Q: The target is a KTSC domain-containing protein from Rhizobium rhizogenes: MEYYSLRSSLVRNILYDENAGNLDLFFVNGEIRCFSDVPKDVIRKLTQSKSPGRYYMRAIRDKYPRR
The starting antibody Fv is: VH: QVQLQESGPGLVKPSETLSLTCTVSGGSVSSKYVSWGWIRQPPGKGLEWIGSIYFGELTIYNPSLKSRVTISVDTSKNQFSLKMNSMTAADTAVYYCARGGDDDDDDDDVEEQDWFEYWGQGTLVTVSS VL: QSALTQPPSVSGAPGQRVAISCTGSSAVIGASNAVHWYQQLPRTAPKLLIYGANNRPSGVPDRFSGSQSGTSASLVITGLQPEDEADYFCQSWDYDLGLAVFGTGTKVTVL

Co-folded model of the target and the binder:
Amino acid sequence: MEYYSLRSSLVRNILYDENAGNLDLFFVNGEIRCFSDVPKDVIRKLTQSKSPGRYYMRAIRDKYPRR
Amino acid sequence: QVQLQESGPGLVKPSETLSLTCTVSGGSVSSKYVSWGWIRQPPGKGLEWIGSIYFGELTIYNPSLKSRVTISVDTSKNQFSLKMNSMTAADTAVYYCARGGDDDDDDDDVEEQDWFEYWGQGTLVTVSS
Amino acid sequence: QSALTQPPSVSGAPGQRVAISCTGSSAVIGASNAVHWYQQLPRTAPKLLIYGANNRPSGVPDRFSGSQSGTSASLVITGLQPEDEADYFCQSWDYDLGLAVFGTGTKVTVL
């Protein structure tokens, strides 16, 4: 279980479980969105993005199963 | 280009709820990479951000106002709205709707887009008995 | 109360250069907090003038420029013109508190 704090107006932090590819995004508004089957490389790109909110919309929101 | 127009009552009684609507033209309120925000300005004073809805679905509020503010979207009318409960004289201000971000979905290298590019003309809301 | 402080006013004659400072803590101005600038003409809505510290939107004259270093940002107007008489606001994002923050505002007077 990995925790990342993000510098973003939208995404405060994430939790990632590499074993199942489970990604939980914690939004600044308190909303939590949970995804499965997310590759580790996507986590690296999300956490290195200059705009994590845009990366989420572009690369995560519609591409991985919700859980 | 994108144009924004506020509409709603100019006068609200203390303790009542303000409801404002922003009509969007020249663009979609559901646009994937933009935000729609509300900012207010008391007469002769500075600007205060109230809150924004990002990407048509994620709402972020000023923590000082969060308990009494709701921002929502009506995609069928291409509008977004502000509801603010428990109004007081301190809430008298010009209320602006605004669009943040840009609609370019192909650029991953852009910094977080946290500015407001298009603004409505503003509507004065006076809170008075 | 604003976490971004600006001088209340600055003035200059036509053709001169004026500079407006915007200062705050490292929570609101720093390497990861780009400052934006707005012009507000009397009784009108604010208009975006500079975004991302130093970028001009289409239609903004190149006599307006922005810069940012440390915990300070600056808007510079060269070749000052009568139509530049307005209020100017800086803005950033406070990632610790989770809100957009506007500066206290600066009135530019053209003499």

A: The structures and binding calls that follow are all predicted, not measured.

Q: Take HC and LC as the antibody's heavy and light chains, each numbered sequentially, and unprefixed residues as the target's. HC L58, in CDR-H2, rests against F27 and R33. Does the HC L58F candidate bind less or more avidly than the start?

A: About equally avidly, by prediction, so the start remains the incumbent. The ring also reaches L10 and Y56, but the wider contact brings no clear benefit.

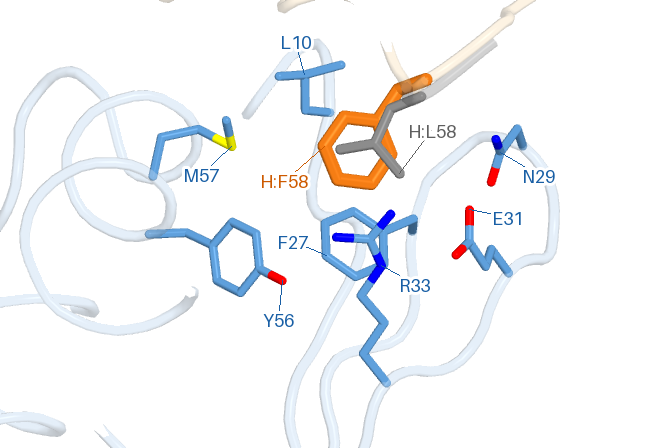
HC L58F, with the old side chain gray, the new one orange and target residues blue, including L10, F27, R33 and Y56. Dashes in these pictures mark polar contacts in a single prediction; the description keeps to bonds found in a majority of the models.

Q: Rate HC L58Y, which replaces the same leucine beside F27 and R33.

A: Harmful, most likely. No reliable bound arrangement emerges. Since phenylalanine is tolerated, the added hydroxyl may be hard to accommodate in this largely hydrophobic patch.

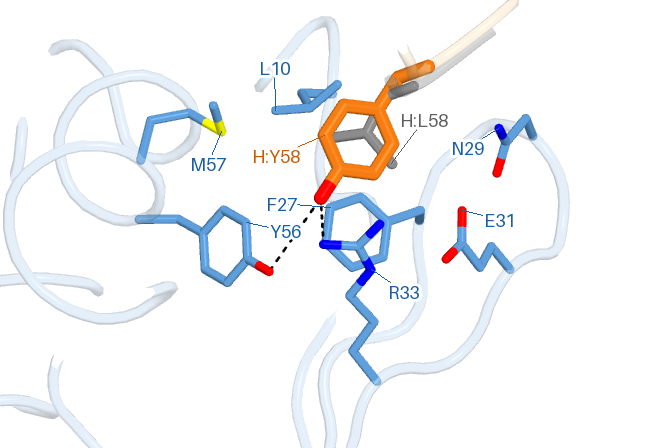
HC L58Y, shown with L10, F27, R33 and Y56.

Q: HC D102, in CDR-H3, only grazes R54. What does HC D102N do to binding?

A: Nothing notable; predicted binding holds steady. Asparagine also grazes R54, and HC Q113 gains a hydrogen bond to that arginine. The charge seems dispensable in so marginal a contact.

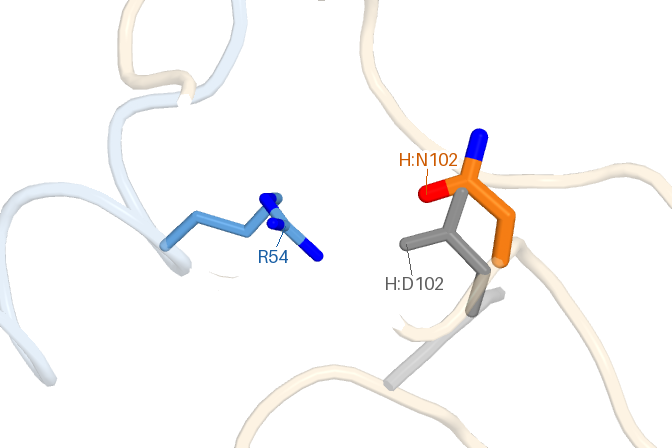
HC D102N beside R54.

Q: LC Y95, in CDR-L3, lies along R7, S8 and S9. Characterise the effect of LC Y95D.

A: Very unfavourable: predicted binding suffers badly, and the complex cannot be modelled with confidence. Aspartate might seem a good partner for R7, but this target loop probably needs the broad surface of the ring.

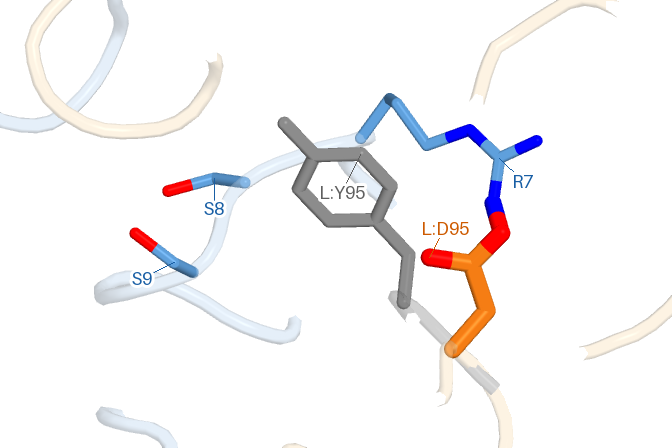
LC Y95D with R7, S8 and S9.

Q: Next, a mutation of the leucine against F27 and R33 comes with one at a CDR-L3 alanine that has no stable target contact. HC L58I/LC A100Q: keep or toss?

A: Keep; predicted binding improves, and this becomes the incumbent. Isoleucine retains F27 and R33, and glutamine finds no lasting partner. HC D108 loses its packing against R58, and HC E112 its backbone hydrogen bond with K50. These contacts do not explain the gain, and neither mutation can be credited alone.

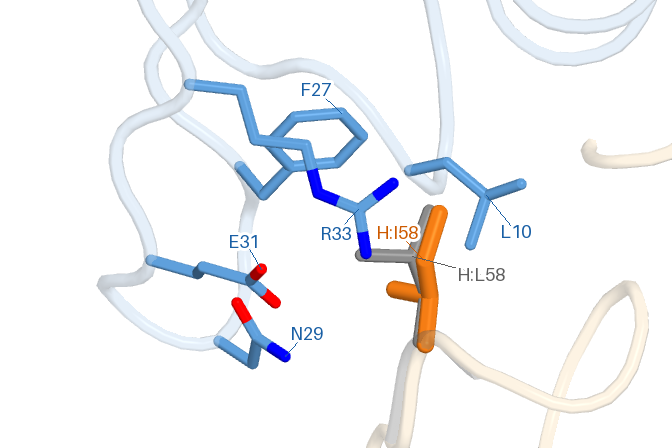
HC L58I with L10, F27 and R33.

Q: HC I58 now sits against F27 and R33. Does HC I58W bind less or more avidly than the incumbent?

A: Less avidly, as modelled. Tryptophan adds L10, Y56 and M57, but HC K32 loses its hold on M57 and its salt bridge to D62. The bulky ring may gain its contacts by shifting the rest of the interface.

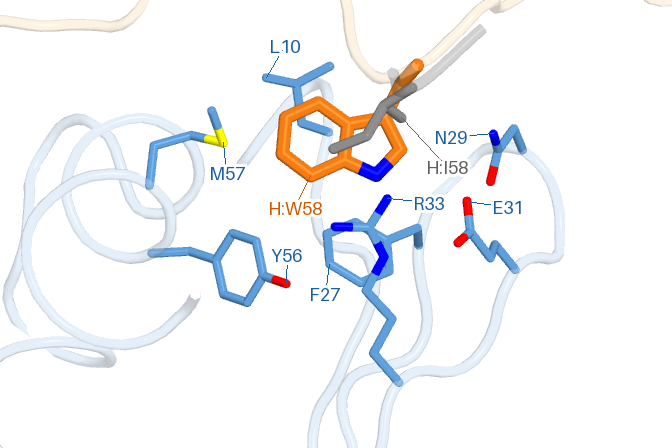
HC I58W among L10, F27, R33, Y56 and M57.

Q: HC F55, in CDR-H2, covers L10, G53, R54 and M57, while LC S32, in CDR-L1, touches R7. Rate HC F55I/LC S32Q.

A: Harmful, most likely. Isoleucine merely brushes R61, glutamine hardly reaches R7, and HC K32 lets go of M57. Both sites lose packing, so either mutation could be responsible.

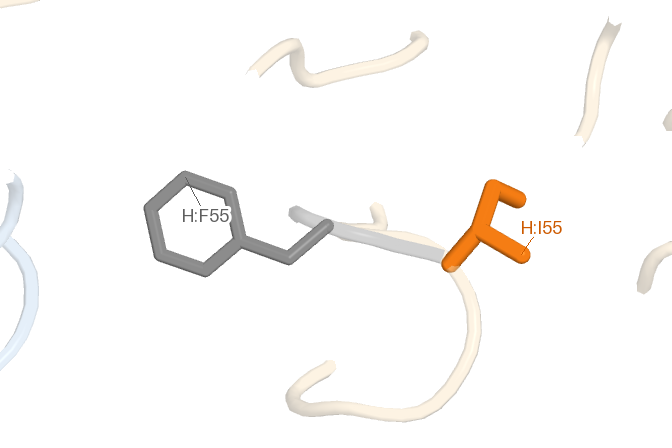
HC F55I, with the old binder superimposed on the new pose.

Q: HC E57, in CDR-H2, forms salt bridges with R33 and R61. What does HC E57R do to binding?

A: It greatly weakens predicted binding. The new arginine lies close to R33, R61 and R66, so repulsion presumably replaces the attraction that glutamate supplies.

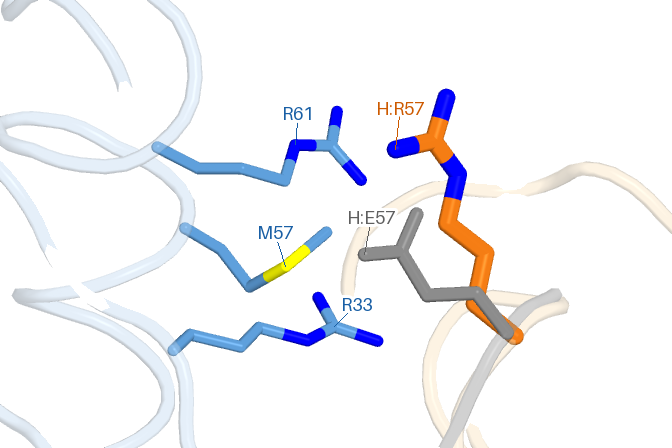
HC E57R with R33, M57 and R61.

Q: HC S35, in CDR-H1, has no consistent contact with the target. Characterise the effect of HC S35Y.

A: Favourable: modelled binding improves, and the mutation is carried forward. Tyrosine makes no consistent contact in this candidate either, so it may act indirectly by adjusting nearby loops. HC D102 trades a backbone hydrogen bond to R54 for a salt bridge, and HC E112 gains hydrogen bonds to the backbones of S9 and K50, although HC K32 loses its polar links to M57 and D62.

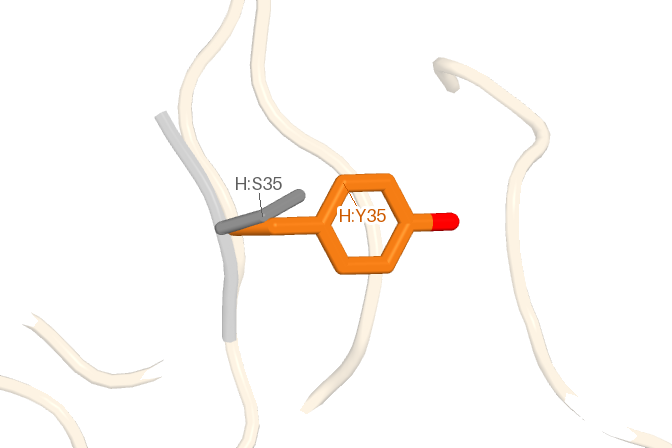
A close view of HC S35Y.

Q: HC F55 still lies against L10, G53, R54 and M57. HC F55G: keep or toss?

A: Keep; binding is predicted to improve, making this the incumbent. Glycine only skims M57, but HC K32 regains its hydrogen bond to the M57 backbone and HC Y33 reaches R58. Some contacts go, including the salt bridge from HC D108 to R58. Removing the ring, or freeing the backbone, may let CDR-H1 settle against the target helix.

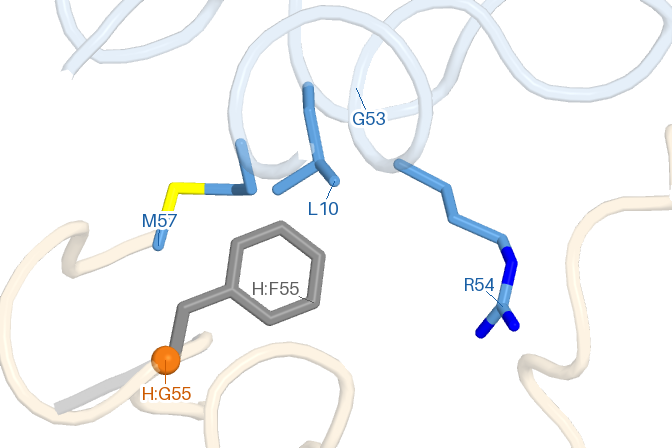
HC F55G with L10, G53, R54 and M57.

Q: HC D102 now has a salt bridge to R54. Does HC D102V bind less or more avidly?

A: About equally avidly in the prediction, so the incumbent stays. Valine scarcely meets R54. Hydrogen bonds that the incumbent has acquired, from HC Y35 to S9 and from HC D109 to S49 and K50, also disappear. The contacts leave unexplained why this costs so little.

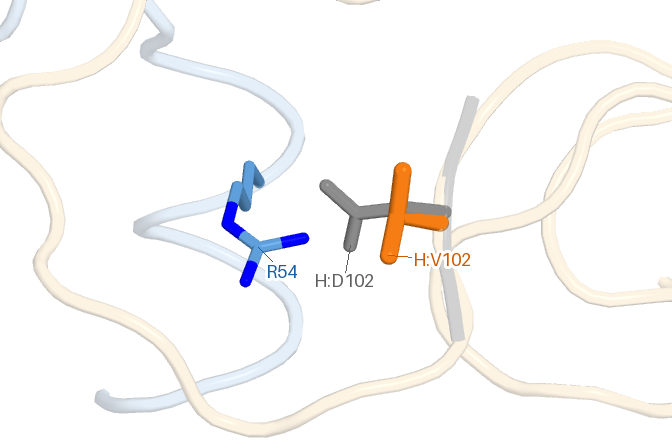
HC D102V beside R54.

Q: HC Y33, in CDR-H1, lies across R54, M57 and R58, and HC I58 meets F27 and R33. Rate HC Y33D/HC I58Y.

A: Very harmful, most likely. Aspartate forms salt bridges with R54 and R58, and the new tyrosine hydrogen-bonds to the backbones of L10, V28 and N29. However, HC positions 32 and 33 both lose M57. New polar bonds, which must compete with water, may not repay the lost packing. Tyrosine at HC 58 has also fared poorly alone, so aspartate cannot be singled out.

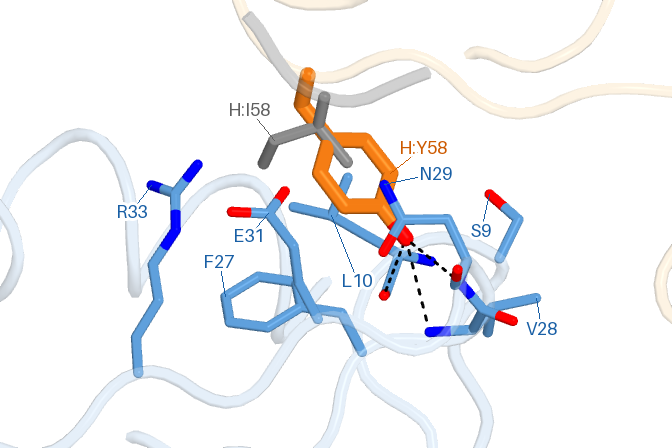
HC I58Y with L10, F27, V28 and N29.

Q: What does HC Y33F do, at that same tyrosine over R54, M57 and R58?

A: Nothing notable; computed binding holds steady, and tyrosine stays. Phenylalanine keeps the same partners, though HC D106 loses a backbone hydrogen bond to R54. The ring seems to matter more than the hydroxyl.

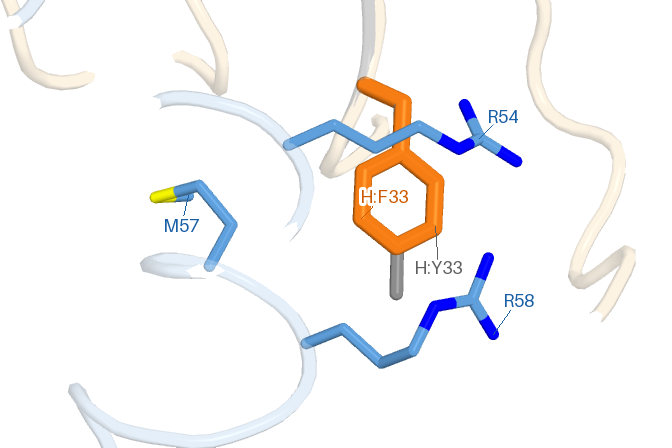
HC Y33F with R54, M57 and R58.

Q: In CDR-H2, HC Y54 touches L10 and M57, and HC G55 just skims M57. Characterise the effect of HC Y54W/HC G55L.

A: Strongly unfavourable: predicted binding falls sharply. Tryptophan keeps L10 and M57, and leucine meets M57 and R61, but HC K32 loses M57. Added bulk may crowd CDR-H1 away from the helix, though each mutation's share is unknown.

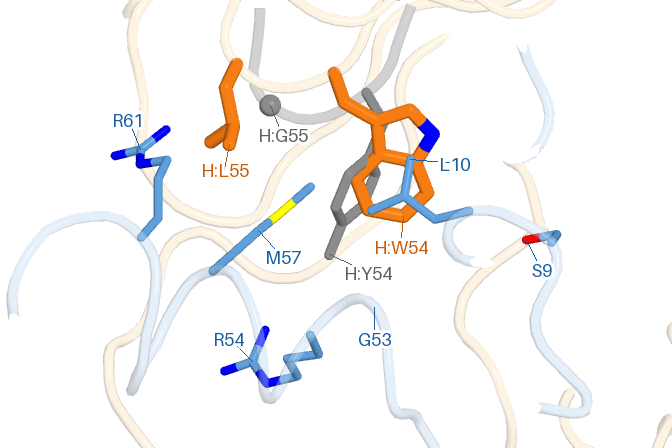
HC Y54W/HC G55L with L10, M57 and R61.

Q: LC P57, in CDR-L2, makes no lasting target contact. LC P57A: keep or toss?

A: Either. Predicted binding is essentially unaffected, and proline stays. Alanine does not engage the target either, which probably explains the indifference.

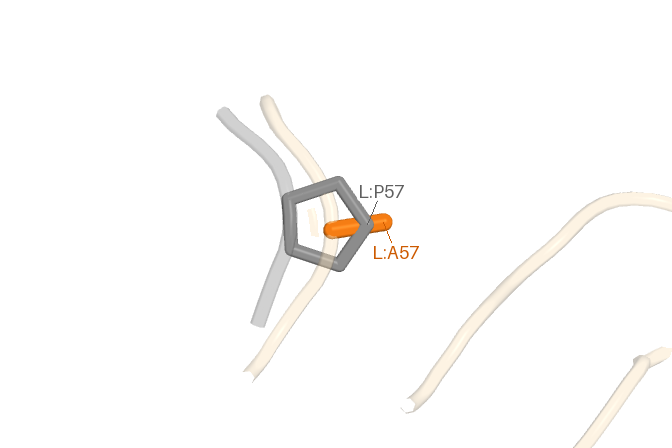
A close view of LC P57A.

Q: HC D105, in CDR-H3, brushes R58. Does HC D105E bind less or more avidly?

A: About equally avidly, as computed, and it is not adopted. Glutamate brushes R54 and R58 while its neighbours swap contacts: HC D108, for instance, gains a salt bridge to R58 as HC D109 loses a hydrogen bond to S49. This acidic loop may have several comparable arrangements.

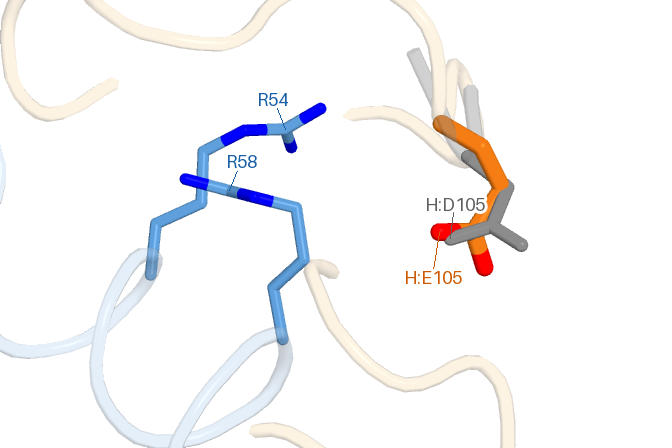
HC D105E with R54 and R58.

Q: Also in CDR-H3, the HC D106 backbone hydrogen-bonds to R54 and R58, and HC E112 bonds to the side chain and backbone of S9. Rate HC D106N/HC E112L.

A: Harmful, most likely. Asparagine keeps only the R54 bond. Leucine leans on G53 and R54, with its backbone bonding to S9 and S51, while HC Y35 loses S9 and HC Y33 loses M57. Losing glutamate's hold on S9 is a plausible cause, but the pair does not isolate it.

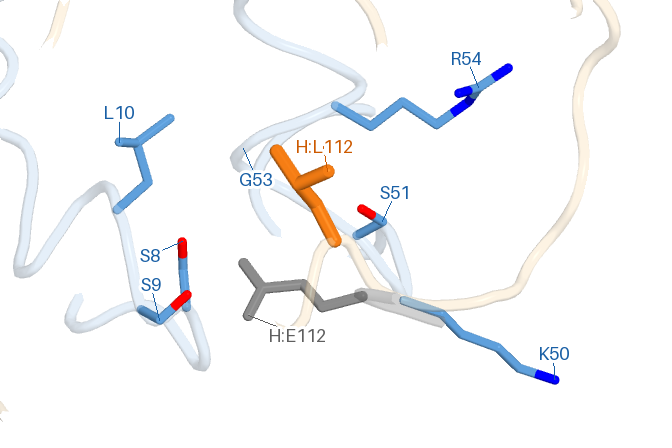
HC E112L with S9, S51, G53 and R54.

Q: HC V29, in CDR-H1, has no stable target contact, and LC S32 hydrogen-bonds to R7. What does HC V29I/LC S32D do to binding?

A: Nothing notable; expected binding holds steady, and the incumbent stands. Isoleucine finds no regular partner, while aspartate forms a salt bridge with R7. The cost of drawing those charges out of water may cancel any advantage.

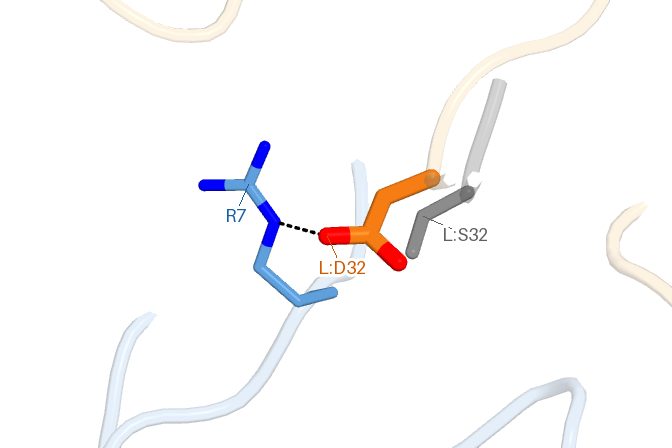
LC S32D beside R7.

Q: Which design comes out best overall?

A: The one carrying HC S35Y/HC F55G/HC L58I/LC A100Q. It is predicted to bind far better than the start, with a confidently modelled interface: VH: QVQLQESGPGLVKPSETLSLTCTVSGGSVSSKYVYWGWIRQPPGKGLEWIGSIYGGEITIYNPSLKSRVTISVDTSKNQFSLKMNSMTAADTAVYYCARGGDDDDDDDDVEEQDWFEYWGQGTLVTVSS VL: QSALTQPPSVSGAPGQRVAISCTGSSAVIGASNAVHWYQQLPRTAPKLLIYGANNRPSGVPDRFSGSQSGTSASLVITGLQPEDEADYFCQSWDYDLGLQVFGTGTKVTVL

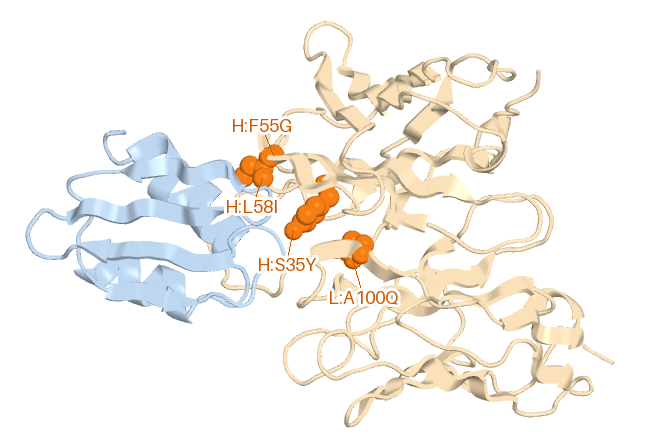
The whole final complex, with the target pale blue, the binder pale orange and side chains that differ from the start as orange spheres.

Q: What does this target want from a binder?

A: The predictions favour an acid at HC 57, facing R33 and R61, and aromatic rings at LC 95 along the R7 loop and at HC 33 over R54, M57 and R58. Around L10 and F27 they favour a restrained fit: tyrosine at HC 54, glycine at HC 55 and a moderately sized hydrophobic residue such as isoleucine at HC 58. Tyrosine is preferred at HC 35, where it ultimately touches L10 and hydrogen-bonds to S9. Glutamate at HC 112, also holding S9, is probably worth keeping.

The acidic CDR-H3 complements R54 and R58, although HC 102 needs no charge and HC 105 accepts a longer acid. The predictions argue against a positive charge at HC 57, aspartate at LC 95, tyrosine or tryptophan at HC 58, and enlarging HC 54 and HC 55 together. Above all, they warn against extra contacts that cost CDR-H1 its packing against M57.